Editing an antibody Fv against the CII repressor

The surface of the CII repressor that this antibody Fv covers centers on a short helix and the loops on either side of it. Lysines and arginines stand out from it, with small polar and hydrophobic side chains among them. Nothing here is measured in a lab: every structure and outcome is a computed prediction.

Target sequence: MKSAIEKAIDIAGGVNALARAVGVKQPSVSRWRKIGLVGVEHVPDVSAVTGIPAHELRPDKPKLFPHPSLAHTEDGVCEGDKQ

Starting design: VH: EVQLVESGGGLVQPGGSLRLSCAASGFYVNQFMMNWVRQAPGKGLEWVGEINNPLSGSTTHYAESVKGRFTISRDDSKNSLYLQMNSLKTEDTAVYYCAREMPEYDRGVIFPIGFYPWGQGTTVTVSS VL: DIVMTQTPLSLSVTPGQPASISCKSSQSLVDDEGRNGLNWVLQKPGQSPQRLIYELSIRSSGVPDRFSGSGSGTDFTLKISRVEAEDVGVYYCMQSLDPSTFGQGTKLEIK

A model of the two together, with the target as the first chain:
């Protein structure tokens, strides 16, 4: 129903409140709400302020913000190597 | 070439319902934020609502004037956007346009950069 | 919602002369990346709206360079350096933050 950024806004008490808590301009938060994705650079701050997991704030960036339960699913095959 | 074509407009009595359709070609509606905008006779453009892409949860937002009465949906199999209008009022009389909101990716942020394309519009008349 | 206010609401211009349309927003449209959420939309007589300028000053494909956009975080201007007959229509400023809102429109006519 609500996006992760919309939940973040509700938790913080509004667009202006989240902007102040994260240290960004209000138009940045408004744009995040419209797009449904937090700016990559600010994901850790929004996560810390709201408790929303980073992988929910940017599900399109799983390498940067992996799902915690998937971070330990390694089968021991090392093909493809780290890049 | 990208194109949007609205249909389903017509004459309806106050309190009635109508469903508008917006068929897309040249792109997939489920990869973009899509919008409805209306224009009352002799008046300016008024944003009606939006539906986000599935990556953002396909969330919907509406202008206060239509909230609770209008519902936006998307059908991927028909590559189409819909506007379900209930409890229609004479004030809802307008030409209704659908429009794709263009994204631009920059430095890990996605920016909305206006509406392109717009459809040709479909006319809704609400009168007794 | 962000209120967009246009002036003038009507403008009559002799062909070949410049035209200028103002738009004010109730709050800043500039984000932390410095990108401006202001757009201009043109609706020619009997046609659907079309994107004219986005991100304050970037012309859409096919828009002649006699159209230019400029402004600050709350005060914006669309200029047409030399008005031509094909420029008649209604010009709207629009902000692309959340939710999108339009100015009242400025009708441009040839005198």
């Amino acid at each position: 129903m609500k996006s992760a950024i919309e939940k973040a806004i509700d938790i913080a008490g509004g667009v202006n409140a989240l902007a102040r808590a994260v240290g960004v301009k209000q138009p940045s938060v408004s744009r995040w709400r419209k797009i449904g994705l937090v700016g990559v650079e600010h994901v850790p701050d929004v996560s810390a302020v709201t408790g929303i997991p980073a992988h929910e704030l940017r599900p399109d960036k799983p390498k940067l913000f992996p799902h915690p339960s998937l971070a330990h699913t390694e089968d021991g095959v090392c093909e493809g190597d780290k890049q | 070439e990208v194109q949007l074509v609205e249909s389903g407009g017509g004459l309806v009595q106050p309190g009635g319902s109508l469903r508008l359709s917006c068929a897309a070609s040249g792109f997939y509606v489920n990869q973009f934020m899509m919008n409805w905008v209306r224009q009352a006779p002799g008046k300016g453009l008024e944003w009606v609502g939006e539906i986000n892409n599935p990556l953002s949860g396909s969330t919907t937002h509406y202008a206060e004037s239509v909230k609770g009465r209008f519902t936006i949906s998307r059908d991927d199999s028909k590559n189409s956007l819909y506007l379900q209008m209930n409890s229609l009022k004479t004030e809802d009389t307008a030409v209704y346009y659908c429009a794709r909101e263009m994204p631009e990716y920059d430095r890990g942020v996605i920016f909305p950069i206006g509406f392109y394309p717009w459809g040709q519009g479909t006319t809704v008349t609400v009168s007794s | 919602d962000i209120v967009m206010t246009q002036t003038p609401l009507s403008l009559s211009v002799t062909p070949g002369q410049p035209a200028s349309i103002s738009c004010k927003s109730s709050q800043s449209l500039v984000d932390d990346e410095g990108r401006n959420g202001l757009n201009w939309v043109l609706q020619k007589p009997g046609q659907s709206p079309q994107r004219l300028i986005y991100e304050l000053s970037i012309r859409s494909s096919g828009v002649p360079d006699r159209f230019s956009g400029s402004g600050s975080g709350t005060d914006f201007t669309l200029k047409i350096s030399r008005v031509e007959a094909e420029d008649v229509g209604v010009y709207y400023c629009m902000q692309s933050l959340d939710p999108s809102t339009f100015g009242q429109g400025t009708k441009l006519e040839i005198k």

HC and LC mark the binder's heavy and light chains, each numbered sequentially rather than by an antibody scheme. At the start, the light chain's binding loops CDR-L1 and CDR-L3 lie along the target from V24 to K34, while the heavy chain's loops gather around target K34 and I35. Each trial edits the best design so far, called the reference.

Trial 1 makes the edit LC D32→F in CDR-L1. The aspartate rests against target V24 and K25 and hydrogen bonds to the K25 backbone and to S28. As far as predicted binding goes, the edit is strongly detrimental. The variant cannot be placed on the target with confidence. A phenyl ring has no hydrogen-bonding oxygens, and it is probably too bulky for this polar niche.

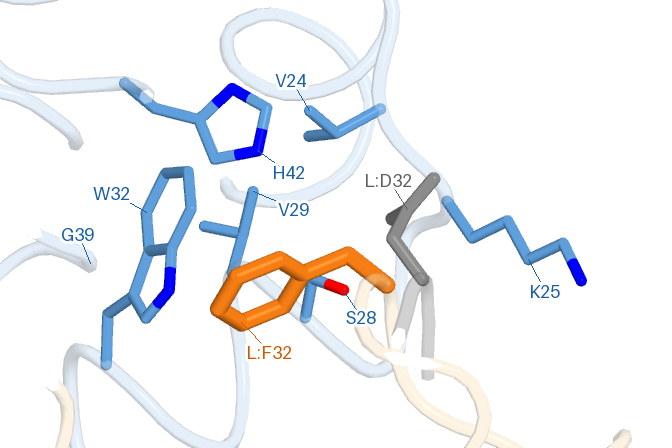
LC D32→F is laid onto the earlier design's pose, with the old side chain gray, the new one orange, and target residues including V24, K25 and S28 blue. The close-ups each come from a single predicted structure, whose polar contacts are dashed; the text counts only contacts that most of the models share.

Trial 2 tests LC R35→L, also in CDR-L1, where the arginine holds its positive charge close to that of target R31. When introduced into this binder, the edit improves predicted binding. The leucine's backbone hydrogen bonds to target R31, although HC F111 and HC P112 stop packing against that arginine and HC G108 loses its hydrogen bond to target R58. Relief of charge repulsion probably outweighs these losses. The variant becomes the reference.

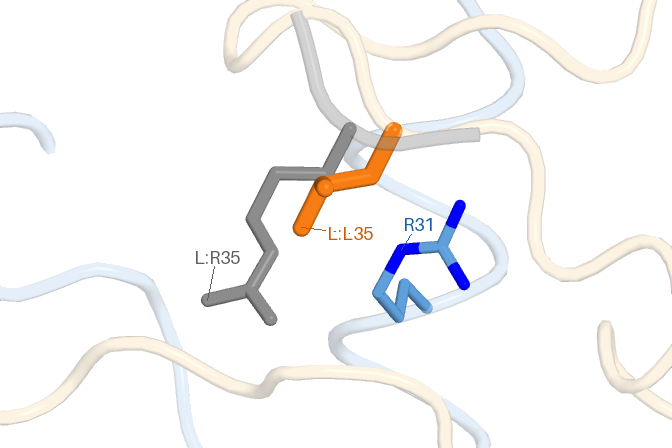
LC R35→L is shown beside target R31.

Trial 3 shortens a CDR-L1 side chain with LC L29→V. The leucine only grazes target P27 and R31. The bottom line is much poorer predicted binding. No reliable complex emerges, and such faint contacts do not explain the loss. The leucine may support the shape of its own loop.

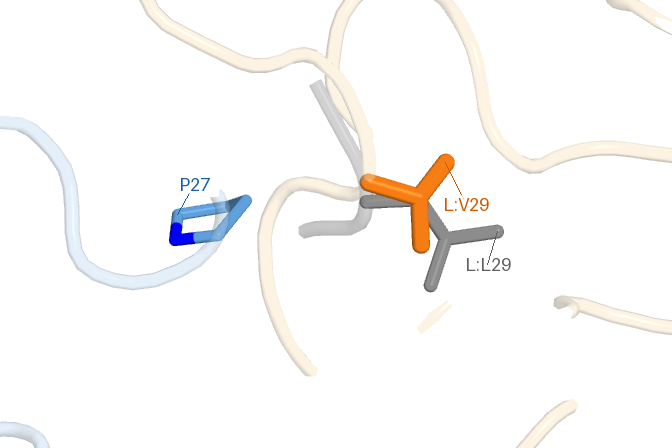
LC L29→V is shown with target P27.

Trial 4 combines HC L55→K + LC D32→F + LC D98→A. HC L55, in CDR-H2, has no consistent partner in the reference. LC D32 engages target V24, K25 and S28, and LC D98, in CDR-L3, forms a salt bridge with target R33. With the reference as the baseline, the combination sharply lowers predicted affinity. Its placement is uncertain. The phenylalanine was damaging alone and could account for the result, so the effects of the other edits remain hidden.

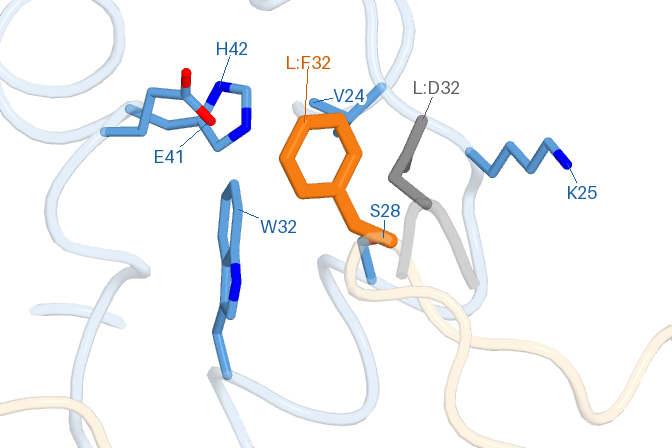
LC D32→F is laid onto the earlier design's pose near target V24, K25, S28 and W32.

Trial 5 tries HC L55→F alone, enlarging the leucine that lacks a lasting target contact. For binding to the target, the edit is predicted to be about neutral. The ring reaches target L37, P59 and D60, but touching these loop residues apparently adds little. The reference keeps its leucine.

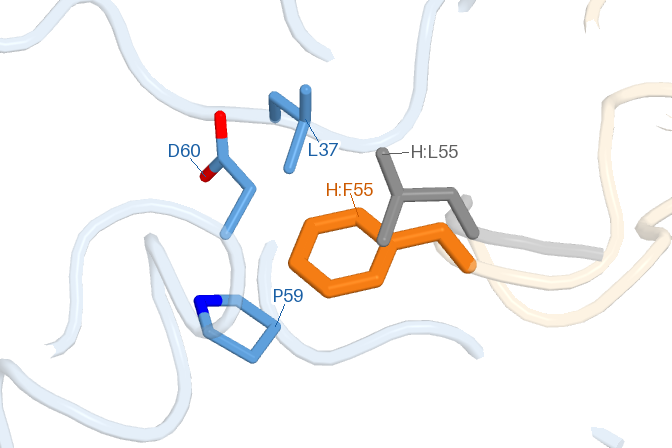
HC L55→F is shown with target L37, P59 and D60.

Trial 6 makes LC S28→F, replacing a CDR-L1 serine that just brushes target P27. In this binder, the edit impairs modelled binding. The phenylalanine only skims target Q26 and P27, so the contacts offer no clear cause. A large hydrophobic group may be poorly suited to a site with so little to cover it.

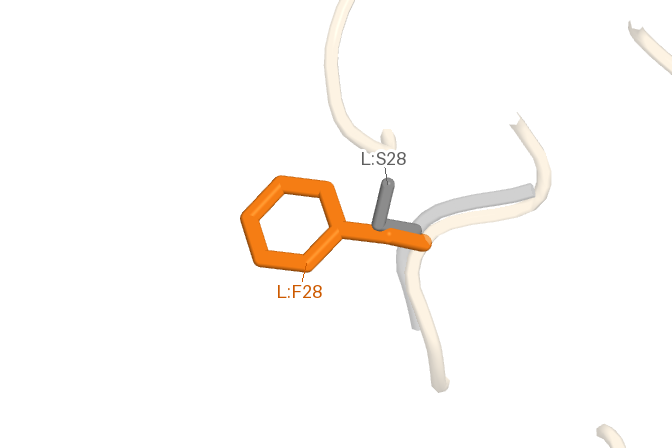
LC S28→F is shown with no target residue near enough to draw.

Trial 7 introduces LC D31→Y in CDR-L1. The aspartate lies against target P27 and S28 and forms a salt bridge with target R31. The net result is far poorer predicted binding. The variant has no dependable pose to inspect. Tyrosine removes the negative charge and adds bulk right against the helix, and either change could be responsible.

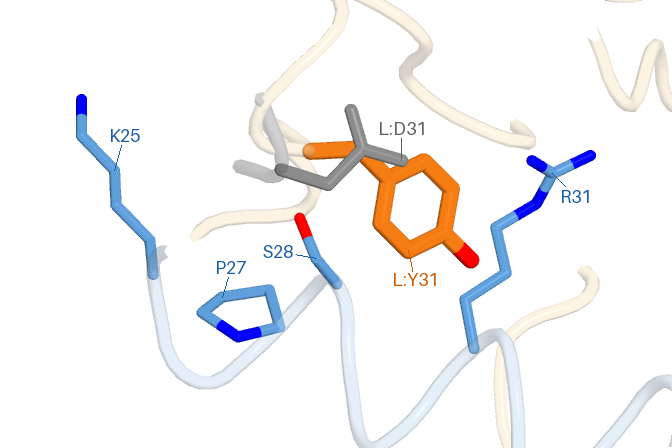
LC D31→Y is shown with target K25, P27, S28 and R31.

Trial 8 moves to CDR-H3 with HC P112→L. In the reference, the proline makes only glancing contact with target R31. Against that baseline, the edit raises predicted affinity. The leucine now packs against R31, plausibly because it reaches farther and an arginine offers a nonpolar stalk as well as a charged tip. Removing proline may also let the loop settle differently. This edit joins LC R35→L in the reference.

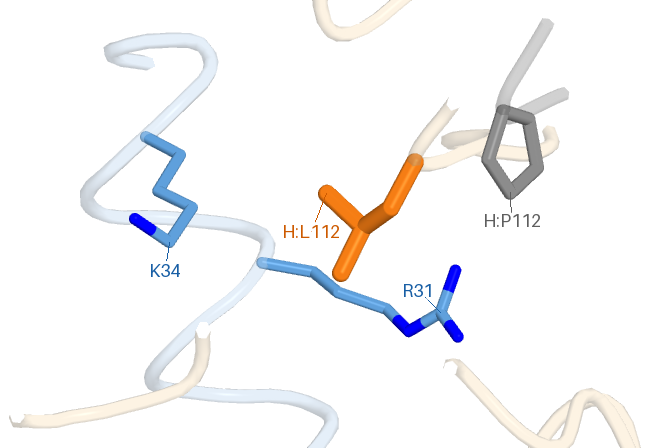
HC P112→L is shown with target R31 and K34.

Trial 9 combines HC T59→N + HC I110→V + LC D31→Q. HC T59, in CDR-H2, hydrogen bonds to target E6. HC I110, in CDR-H3, lies against target R31, W32 and I35, and LC D31 pairs with the charge of R31. As far as computed binding goes, the set is highly detrimental. No trustworthy arrangement of the complex results. The loss of the LC D31 charge is a likely contributor, as in trial 7, but the heavy chain edits may share the blame.

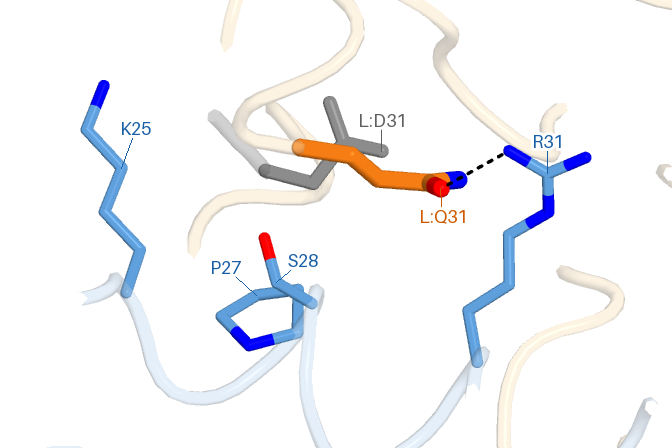
LC D31→Q is shown with target K25, P27, S28 and R31.

Trial 10 isolates LC D98→A. In the current reference, the aspartate touches target V15, hydrogen bonds to S30 and forms a salt bridge with R33. Introduced alone, the edit impairs predicted binding. Alanine scarcely reaches target R33 and K34, while HC I110 and HC L112 shift from target R31 toward K34, I35 and L37. The simplest reading is that a methyl group cannot replace the polar bonds of the carboxylate.

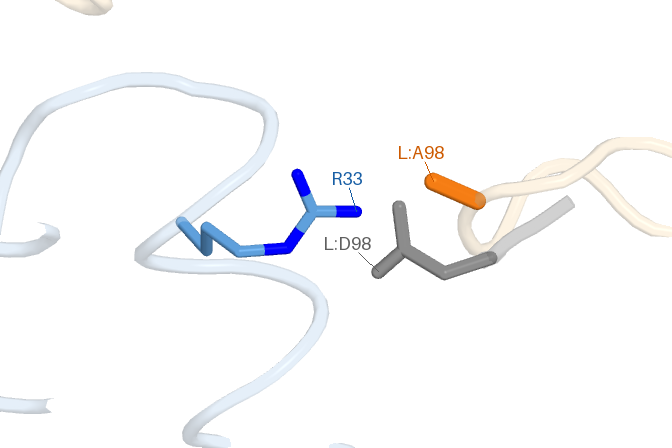
LC D98→A is shown near target R33, with the old binder laid onto the new pose.

Trial 11 makes LC D32→L + LC E55→D + LC D98→K. LC D32 hydrogen bonds to target K25 and S28, LC E55 in CDR-L2 forms a salt bridge with target R31, and LC D98 pairs with target R33. The bottom line on this set is much weaker expected binding. Where the variant would sit is unresolved. Leucine cannot make the aspartate's side-chain hydrogen bonds, the shorter acid may fall short of R31, and lysine would face a like charge, but their shares cannot be separated.

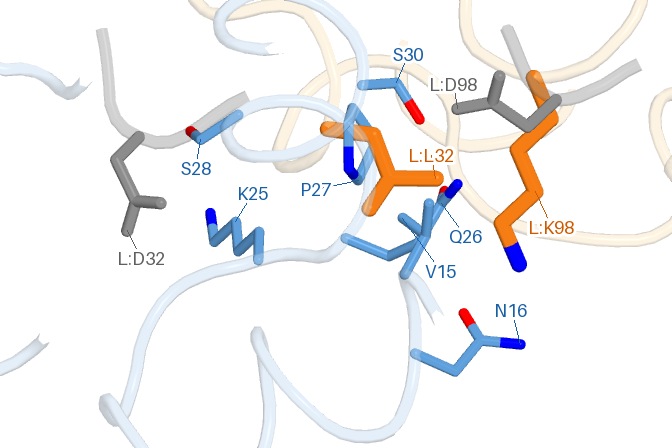
LC D32→L + LC D98→K are laid onto the earlier design's pose near target V15, K25, S28 and S30.

Trial 12 joins LC L29→Y + LC D31→I + LC D98→N. The leucine lightly touches target P27, while the aspartates pair with target R31 and R33, respectively. Relative to the reference, the edits greatly lower predicted affinity. The modelled complex is too uncertain to reveal new contacts. Neutralizing acids that face arginines is a probable cause, and the tyrosine may also disturb CDR-L1.

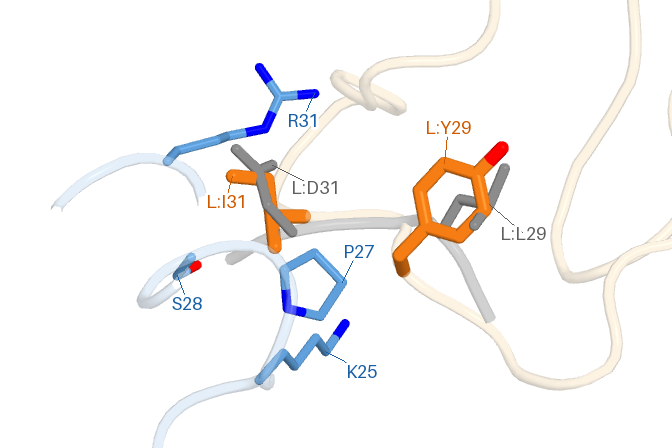
LC L29→Y + LC D31→I are laid onto the earlier design's pose near target K25, P27, S28 and R31.

Trial 13 tests LC E55→Q, exchanging the glutamate that pairs with target R31 for an amide of similar size. Where binding is concerned, the edit is predicted to be detrimental. Glutamine keeps no stable contact with the target, and among other shifts, HC I110 and HC L112 come away from R31. Because the side chain's shape hardly changes, its charge is probably what matters.

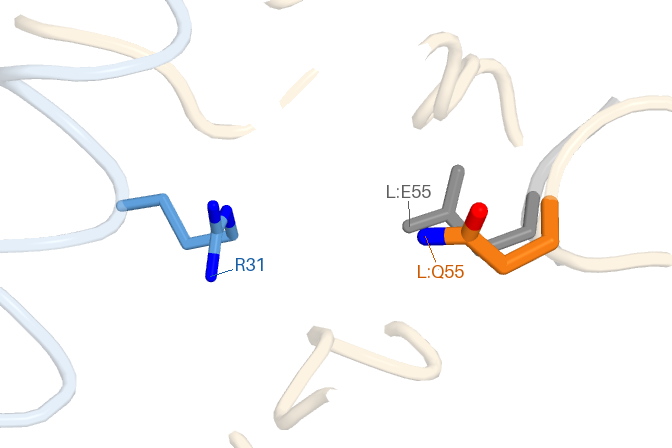
LC E55→Q is shown with target R31.

Trial 14 combines HC N52→R + HC S56→A + LC V30→L. In CDR-H2, HC N52 hydrogen bonds to the backbone of target R33, and HC S56 sits loosely by target S3, E6 and the stretch from R33 to G36. In CDR-L1, LC V30 grazes target K25 and P27. Introduced together, the edits improve predicted binding.

The new arginine lies against target K34, despite the like charge of target R33 nearby, while the alanine and leucine keep the faint contacts of their predecessors. HC L55 and HC I110 now meet target L37, HC L112 meets target K34, and both of these CDR-H3 residues stop packing against target R31. The heavy chain may be better seated overall, but no single edit can be credited. All three pass into the reference.

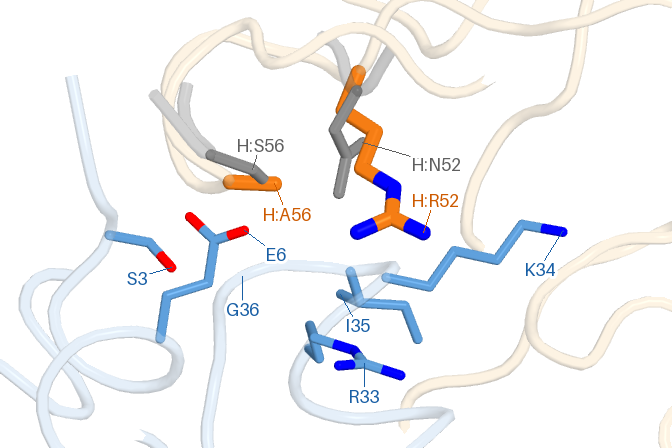
HC N52→R + HC S56→A are shown with target S3, E6, R33, K34, I35 and G36.

Trial 15 makes HC L55→Q, at a leucine that now rests on target L37. The upshot is that predicted binding is essentially unaffected. Glutamine touches target G36 and L37 and hydrogen bonds to the G36 backbone, perhaps only repaying the cost of taking an amide out of water. Together with trial 5, this suggests a tolerant position. Leucine stays.

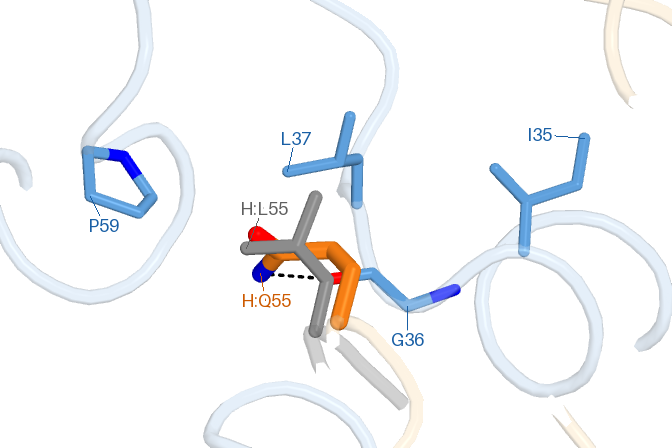
HC L55→Q is shown with target I35, G36, L37 and P59.

Trial 16 tries LC E33→D in CDR-L1, where the glutamate sits near another acid, target E41. Compared with the reference, the edit keeps predicted affinity near baseline. The aspartate is still close to E41, so any repulsion presumably persists. The edit is not carried forward.

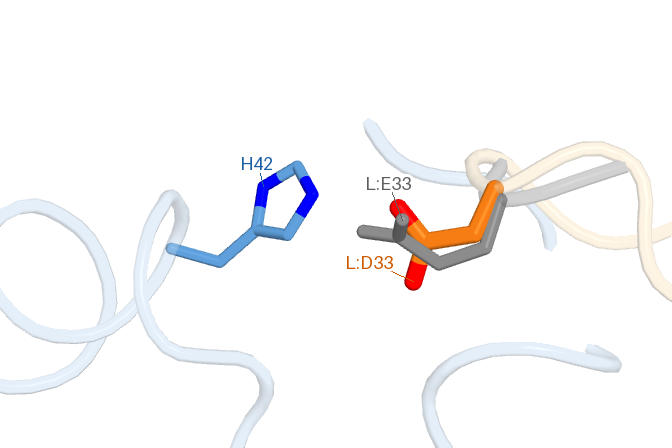
LC E33→D is shown with target H42.

Trial 17 introduces LC S96→D in CDR-L3. The serine hydrogen bonds to target K34 through its own backbone. As far as modelled binding goes, the edit is roughly neutral. Aspartate keeps that bond and adds a salt bridge to target R31. Elsewhere, HC Y105 gains a hydrogen bond to target D60, and LC D31 loses its packing against R31. With LC D31 already pairing with that arginine, another acid may have little to add. The reference is unchanged.

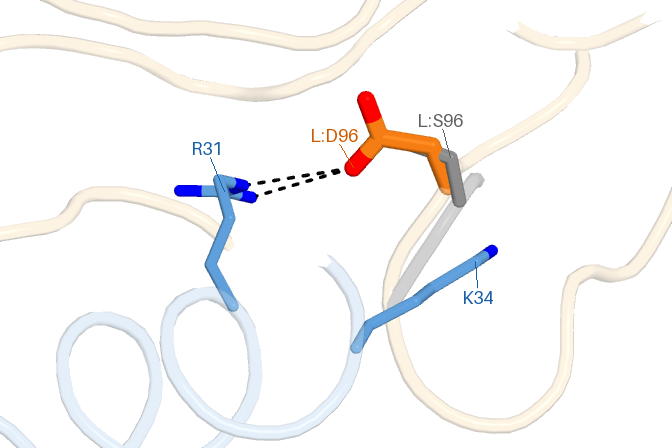
LC S96→D is shown with target R31 and K34.

Trial 18 makes LC D32→E, adding a methylene to the acid that engages target V24, K25 and S28. When introduced into this binder, the edit impairs predicted binding. Glutamate preserves the packing and the bonds involving backbone atoms, but the side-chain hydrogen bond to target S28 disappears. Since the charge is the same, the site appears to depend on the shorter reach of aspartate.

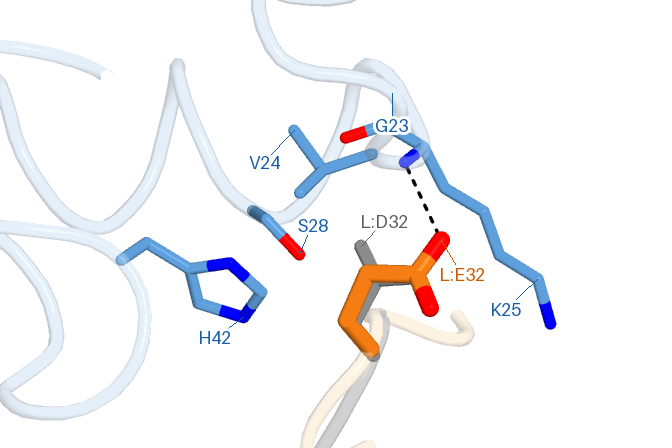
LC D32→E is shown with target V24, K25, S28 and H42.

The best design overall is the one from trial 14, carrying HC N52→R + HC S56→A + HC P112→L + LC V30→L + LC R35→L. It is predicted to bind far better than the starting design, with moderate confidence in the modelled interface.

Final design: VH: EVQLVESGGGLVQPGGSLRLSCAASGFYVNQFMMNWVRQAPGKGLEWVGEIRNPLAGSTTHYAESVKGRFTISRDDSKNSLYLQMNSLKTEDTAVYYCAREMPEYDRGVIFLIGFYPWGQGTTVTVSS VL: DIVMTQTPLSLSVTPGQPASISCKSSQSLLDDEGLNGLNWVLQKPGQSPQRLIYELSIRSSGVPDRFSGSGSGTDFTLKISRVEAEDVGVYYCMQSLDPSTFGQGTKLEIK

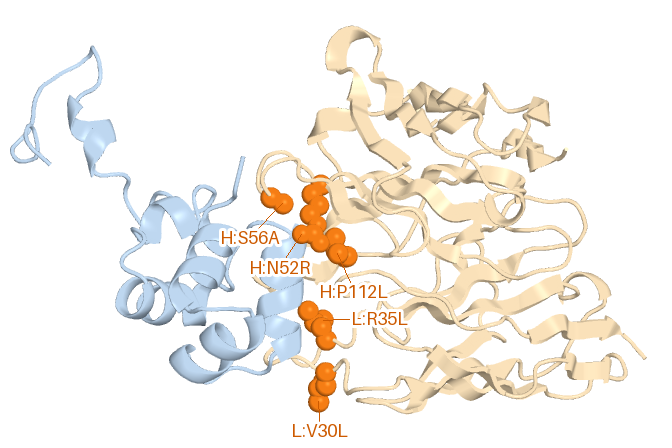
The whole final complex shows the target in pale blue, the binder in pale orange, and the side chains that differ from the start as orange spheres.

Against this target, the predictions favor well-placed acids along the basic helix. They prefer aspartate at LC 32, fitted to target K25 and S28, where even glutamate falls short. They also favor LC D31 and LC E55 near target R31, and LC D98 opposite target R33. Target K34 is held by salt bridges from HC E50 and HC E101 and by hydrogen bonds from CDR-L3, although no trial tests those two acids.

Around this polar core, the predictions favor leucine over proline at HC 112, which works beside HC I110 to cover target K34, I35 and L37. They favor leucine over arginine at LC 35, and the original leucine at LC 29 despite its slight contact. HC R52, HC A56 and LC L30 are supported only as a group. HC 55 accepts aliphatic, aromatic or amide side chains, and extra contacts there or at LC 96 bring no expected gain. The changes to avoid are removing the acids that face the target's arginines, putting a positive charge at LC 35 beside target R31, and placing aromatic bulk at LC 28, 31 or 32.